The target is an NTF2 domain-containing protein from an unclassified Rivularia.

Target sequence: MSTVQFKESILTEVINEPTIQQYFKSLNAGDYDKTASLFAENGVMNPPFESGITGRNAILSYLNKEAVDIKAYPETEAQSKVLEANQSQILVMGRVETPWFAINASWQFVLNENLQISDVKIKLLASMQELFSLKP

Starting nanobody, numbered sequentially along the chain: QVQLVESGGALVQPGGSLRLSCAASGFISRSSLMRWYRQAPGKEREWVAGMIKSEGITSYEDSVKGRFTISRDDARNTVYLQMNSLKPEDTAVYYCNVFKWREYWGQGTQVTVSS

The predicted pose of the binder on its target:
Amino acid sequence: MSTVQFKESILTEVINEPTIQQYFKSLNAGDYDKTASLFAENGVMNPPFESGITGRNAILSYLNKEAVDIKAYPETEAQSKVLEANQSQILVMGRVETPWFAINASWQFVLNENLQISDVKIKLLASMQELFSLKP
Amino acid sequence: QVQLVESGGALVQPGGSLRLSCAASGFISRSSLMRWYRQAPGKEREWVAGMIKSEGITSYEDSVKGRFTISRDDARNTVYLQMNSLKPEDTAVYYCNVFKWREYWGQGTQVTVSS
Repeated sequence: MSTVQFKESILTEVINEPTIQQYFKSLNAGDYDKTASLFAENGVMNPPFESGITGRNAILSYLNKEAVDIKAYPETEAQSKVLEANQSQILVMGRVETPWFAINASWQFVLNENLQISDVKIKLLASMQELFSLKP
Repeated sequence: QVQLVESGGALVQPGGSLRLSCAASGFISRSSLMRWYRQAPGKEREWVAGMIKSEGITSYEDSVKGRFTISRDDARNTVYLQMNSLKPEDTAVYYCNVFKWREYWGQGTQVTVSS
């Protein structure tokens, strides 16, 4: 059993939505062209501590600049609510690792009717004291 | 993408006040995590204050609480640290920091509190 198959099996056990599975797989592989392509044309990525980034090209540029060496490990998926206009809201909880820190995180995805990411909000889950005092 | 330059450090007498500035050369979102650190001679760098403007949240290390105030001027892309009732123990190089997926640091500004 190869490491790639093992990782995909674990991801499939955690995440039911294929678009979201591909988001984490491509992000962790450094395939940011694929990651950005999963968004709607006018989709918005909201990284922690950043303004929202609108559009595939801007998202791709951001990922190439800021997301290098970040690994995201989903641990649970919770179905929230179907929003208006046939959109789905899906909350993922998990962990983020960088060369400098590891921390719990949440991803709140909104998928449009074509199952593209129209919005994702990414939050680091720590007390404010922990966030303010994170060591370099 | 973000460069930070601190200024305003000086020699002051105990009980005095200083205002440090941290000018940024890149866009800093109102949701960015802005922090001040300090490093006294022979000691490790320690956190002093932090803020997230979009959340209306500030936080301070216990020894400076009530004496120091972190603030931000979005129009000038500048973060401030107002330091009042300064003590010799506040003598250090003060560093500004922007936290994103990685950290961006300034080069520091020296504050010396001595009679």

All structures and effects on binding described here were computed, and none has been tested experimentally.

## Variant 1: Lys100

Glycine in place of the nanobody's Lys100 was predicted to diminish binding. This CDR3 lysine had formed a salt bridge with target Glu50. The variant could not be placed confidently, so that charge pair may have mattered in this setting. The starting design remained the template.

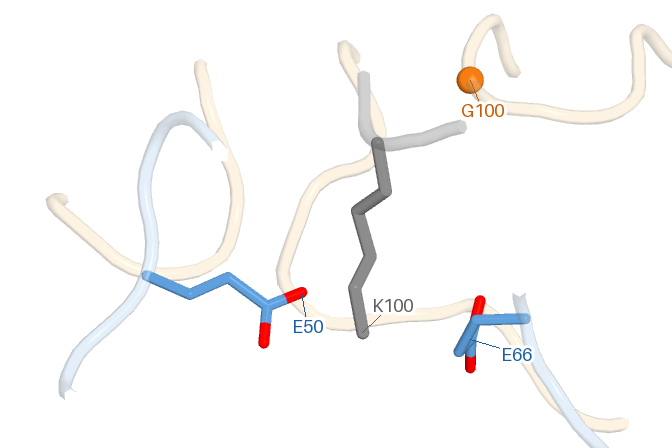
Glycine in place of Lys100 near target Glu50 and Glu66, with the old side chain gray, the new residue orange and the target blue. Throughout, dashed lines are the polar contacts of just the one model drawn; some don't hold up in repeat predictions, and the text doesn't count them.

## Variant 2: Ser29 and Trp101

With leucine in place of Ser29 and tyrosine in place of Trp101, the nanobody underperformed in silico. Ser29 had hydrogen-bonded to target Ser51, which leucine's side chain cannot do. Trp101 had nestled among target Pro48, Tyr62, Ile70, Val96 and Leu124, a site that a smaller ring might fill poorly. No reliable pose emerged, and both substitutions were dropped.

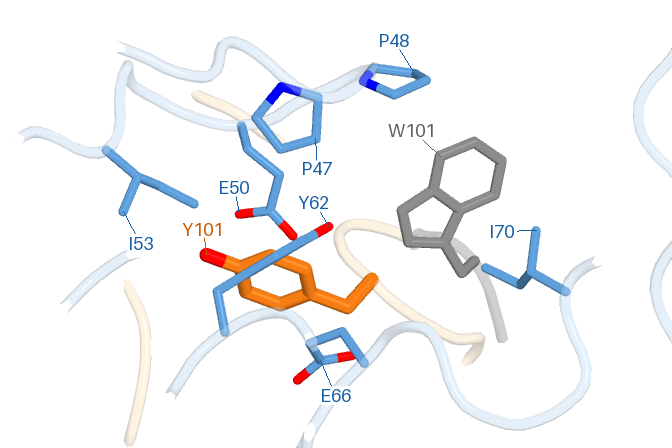
Tyrosine in place of Trp101, overlaid on the template's pose near target Pro48, Tyr62 and Ile70.

## Variant 3: Ser31 and Ser59

Aspartate in place of Ser31 and histidine in place of Ser59 came out far ahead in the prediction. Ser31 had rested on target Phe49, which the aspartate only grazed. In CDR2, histidine traded the serine's hydrogen bond to target Gln129 for packing against it, and kept contact with Phe132. Nanobody Trp101 also reached target Phe101, and Glu103 engaged target Trp100, while CDR1 lost some contacts. Neither substitution could be credited alone, and both entered the template.

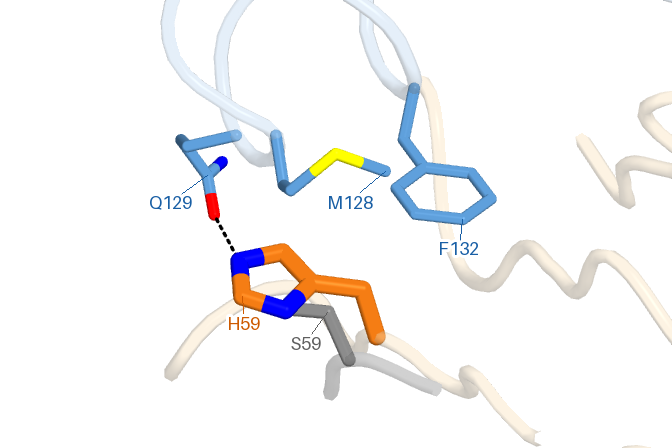
Histidine in place of Ser59 beside target Met128, Gln129 and Phe132.

## Variant 4: Gly50 and Arg102

Predicted binding was much weaker with aspartate in place of Gly50 and lysine in place of Arg102. Gly50 had lain at the edge of target Phe132, while Arg102 had brushed target Lys65, Glu66 and Trp100. The variant's pose was uncertain. A charge crowded against the phenylalanine was one plausible cause, and the template was retained.

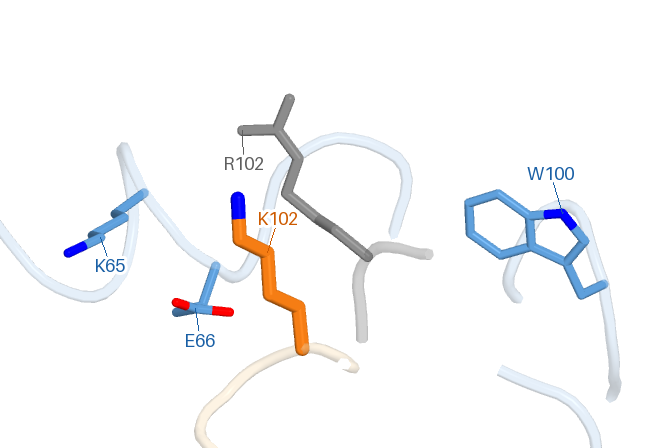
Lysine in place of Arg102, overlaid on the template's pose near target Lys65, Glu66 and Trp100.

## Variant 5: Ile57 and Lys100

Valine in place of Ile57, together with glycine in place of Lys100, was predicted to boost binding. The shorter valine kept target Phe132 but released Met128, which nanobody Ile52 picked up. Glycine gave up the salt bridge to target Glu50 and made a backbone hydrogen bond to target Trp100. The same glycine had been unfavorable in the starting design, so its effect apparently depended on the other substitutions. This variant became the template.

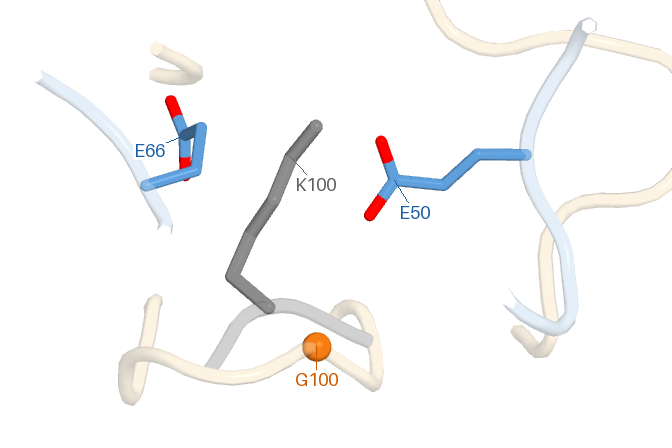
Glycine in place of Lys100, shown with target Glu50 and Glu66.

## Variant 6: Ser32 and Gly100

Tyrosine in place of Ser32 and isoleucine in place of Gly100 were expected to hurt considerably. Ser32 had only skimmed target Phe49, and Gly100 had bonded to target Trp100 through its backbone. No dependable pose was found. The ring may have crowded CDR1, or the branched isoleucine may have strained CDR3. Neither was kept.

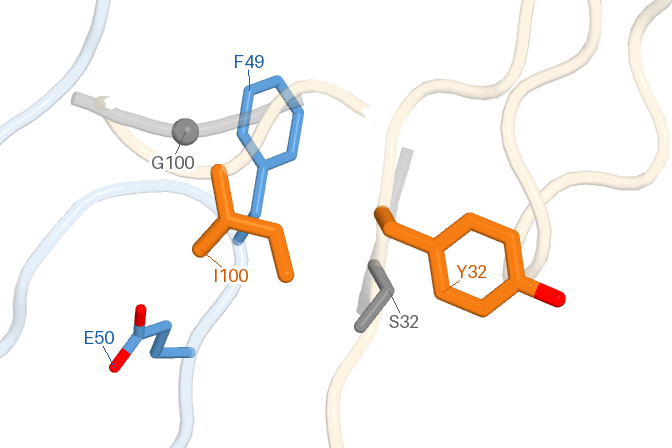
Isoleucine in place of Gly100 and tyrosine in place of Ser32, near target Phe49 and Glu50.

## Variant 7: Ser29 and Ile52

A variant with valine in place of Ser29 and aspartate in place of Ile52 fell far behind in the prediction. Valine lost the serine's faint contact with target Glu50 and Ser51. Ile52 had packed against target Phe49, Met128 and Phe132, but aspartate retained only Met128, and nanobody Val57 also left Phe132. A carboxylate probably suited this nonpolar patch poorly. The template stood.

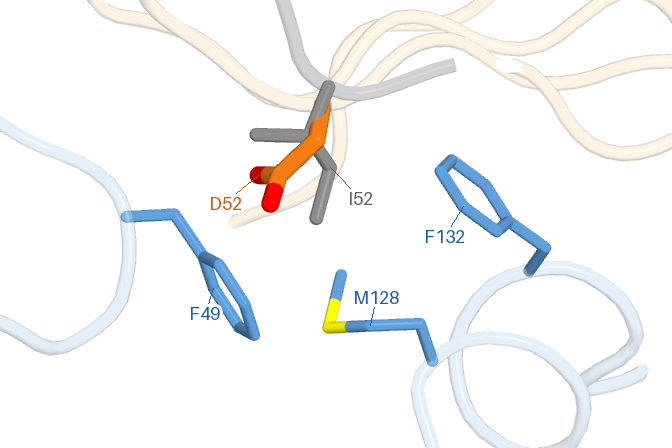
Aspartate in place of Ile52 near target Phe49, Met128 and Phe132.

## Variant 8: Ser29 and Ser32

Histidine in place of Ser29, combined with phenylalanine in place of Ser32, underperformed badly in silico and was discarded. Both serines had lightly touched the target loop running from Phe49 to Ser51. The variant could not be positioned reliably. As in the earlier variant with tyrosine at 32, CDR1 may have lacked room for a ring there.

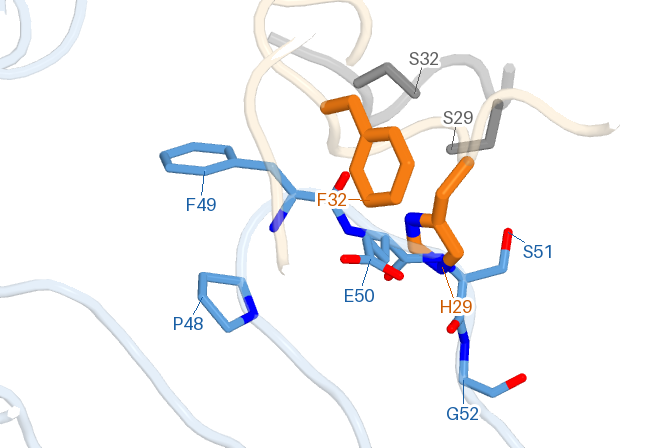
Histidine in place of Ser29 and phenylalanine in place of Ser32, overlaid on the template's pose along target Pro48 to Gly52.

## Variant 9: Met34 and Tyr104

Tyrosine in place of Met34 and asparagine in place of Tyr104 gave weaker predicted binding. Position 34 stayed marginal to target Phe132. Tyr104 had packed against and hydrogen-bonded to target Glu66, and asparagine, probably too short, did neither. Nanobody Arg35 also lost two hydrogen bonds to the target backbone. The template was unchanged.

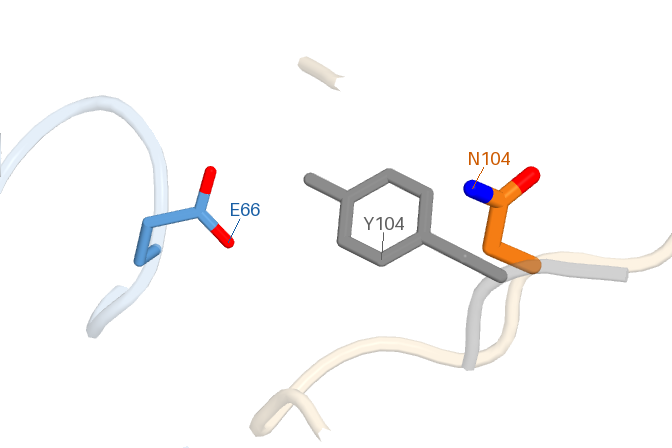
Asparagine in place of Tyr104 near target Glu66.

## Variant 10: Arg35

On its own, leucine in place of Arg35 was predicted to diminish binding sharply. The arginine had lain against target Phe132 and hydrogen-bonded to the backbone of Leu131, Phe132 and Leu134, at the end of a helix. Exposed carbonyls at such a site suit a positively charged donor. Leucine offers no such group, which likely explained the lack of a credible pose. Arginine stayed.

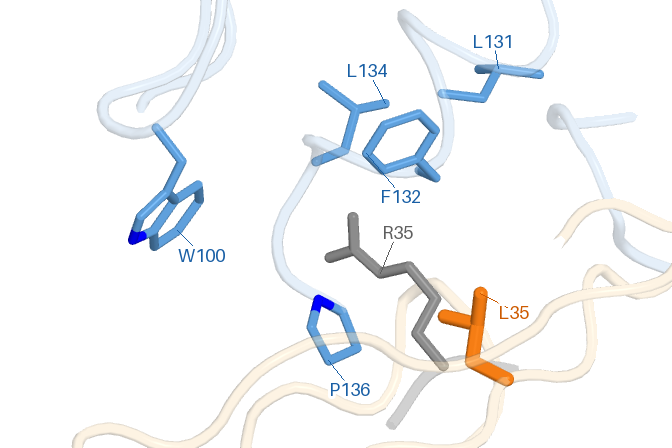
Leucine in place of Arg35 near target Leu131, Phe132 and Leu134.

## Variant 11: His59

Phenylalanine in place of His59 came out behind in the prediction. It packed against target Met128, Gln129 and Phe132, but lost the hydrogen bond that histidine made to Gln129 in the current template. The extra nonpolar contact apparently did not compensate, and histidine was retained.

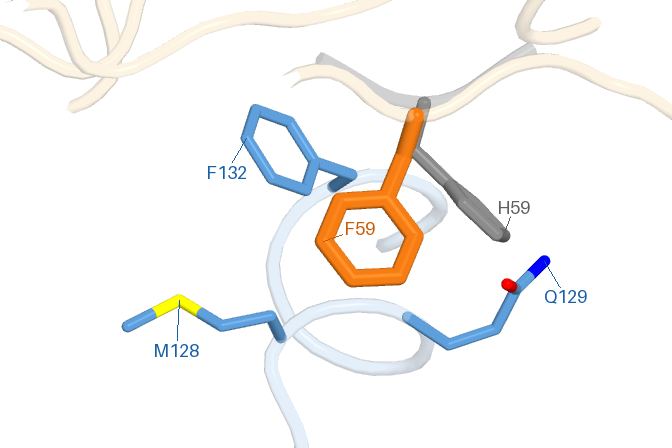
Phenylalanine in place of His59 beside target Met128, Gln129 and Phe132.

## Variant 12: Leu33

Tryptophan in place of Leu33 was expected to hurt greatly. The CDR1 leucine had fitted among target Phe49, Leu131 and Phe132. With tryptophan, the model settled on no clear pose, suggesting that the rigid double ring was too bulky. Leucine remained in the template.

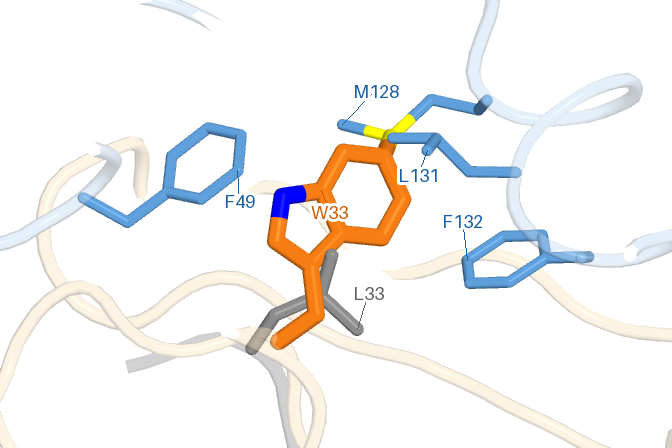
Tryptophan in place of Leu33 among target Phe49, Met128, Leu131 and Phe132.

## Variant 13: Leu33

With methionine in place of Leu33, the variant outperformed the template in silico. It touched the same target residues, Phe49, Leu131 and Phe132, so the contacts alone did not explain the gain. A flexible, unbranched chain may have fitted between them more comfortably. Methionine was carried forward.

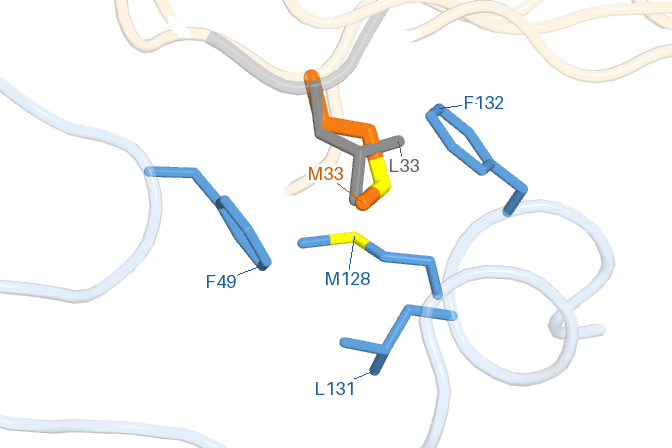
Methionine in place of Leu33 among target Phe49, Met128, Leu131 and Phe132.

## Variant 14: Phe27 and Ser29

Asparagine in place of Phe27 and tyrosine in place of Ser29 made predicted binding far weaker. Neither residue at 27 touched the target consistently. Tyrosine exchanged the serine's hydrogen bond to target Ser51 for packing on Glu50. Nanobody Phe99, Gly100 and Trp101 all lost contacts with target Trp100, hinting that the disturbance spread to CDR3. Both substitutions were set aside.

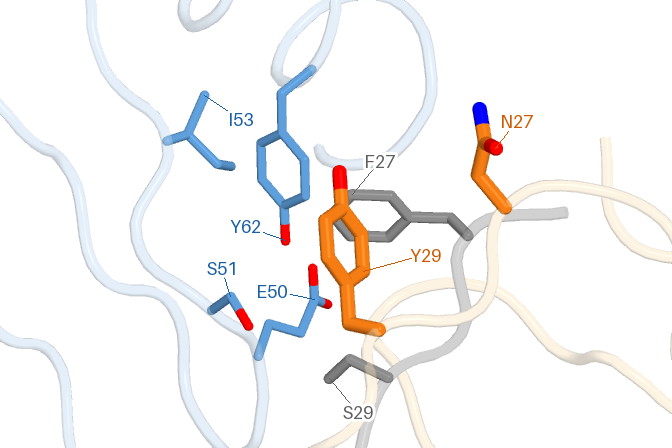
Tyrosine in place of Ser29 and asparagine in place of Phe27, with target Glu50, Ser51, Ile53 and Tyr62.

## Variant 15: Met33 and Arg35

Tyrosine in place of both Met33 and Arg35 left the nanobody far behind in the prediction, and the template was kept. Methionine's packing among target Phe49, Leu131 and Phe132 and arginine's bonds to the target backbone gave way to an uncertain pose. Either substitution could have been responsible, given the earlier results with a ring at 33 and without arginine at 35.

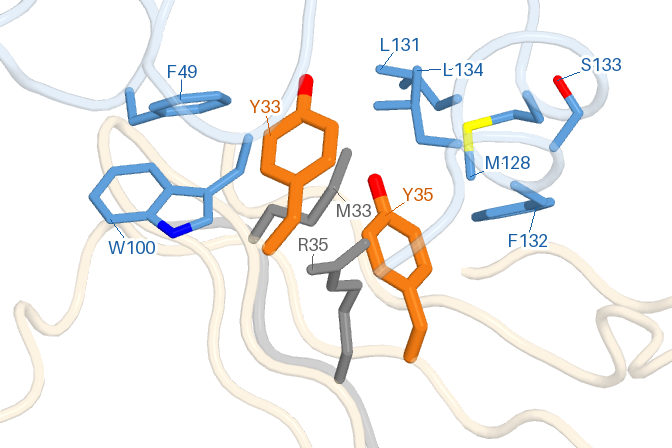
Tyrosines in place of Met33 and Arg35 near target Phe49, Leu131, Phe132 and Leu134.

## The resulting design

Variant 13 was the best overall, with a confidently modeled interface and much stronger predicted binding than the starting nanobody. It carried Asp31, Met33, Val57, His59 and Gly100.

Final sequence: QVQLVESGGALVQPGGSLRLSCAASGFISRDSMMRWYRQAPGKEREWVAGMIKSEGVTHYEDSVKGRFTISRDDARNTVYLQMNSLKPEDTAVYYCNVFGWREYWGQGTQVTVSS

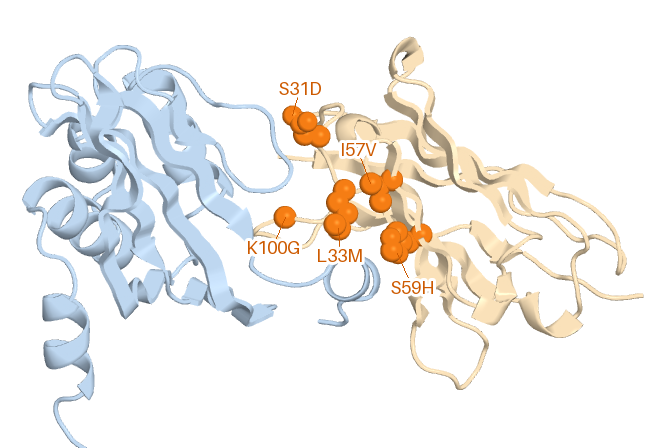
The whole final complex, with the target pale blue, the nanobody pale orange and the side chains that differ from the start as orange spheres.

The predictions favored covering target Phe49, Met128, Leu131 and Phe132 with nonpolar side chains of moderate size: methionine at nanobody position 33, isoleucine at 52 and valine at 57. They also favored arginine at 35 to bond with the target backbone, and histidine at 59 to combine packing with a hydrogen bond to target Gln129.

In CDR3, the preferred models kept Trp101 in the hydrophobic site around target Tyr62 and Tyr104 against target Glu66, although neither was tested alone. Glycine at 100 was favored only alongside other substitutions. The predictions argued against rings at nanobody position 33 and against losing Arg35. With less certainty, since these came in pairs, they also disfavored larger residues at 29 and 32 and acidic residues at 50 and 52.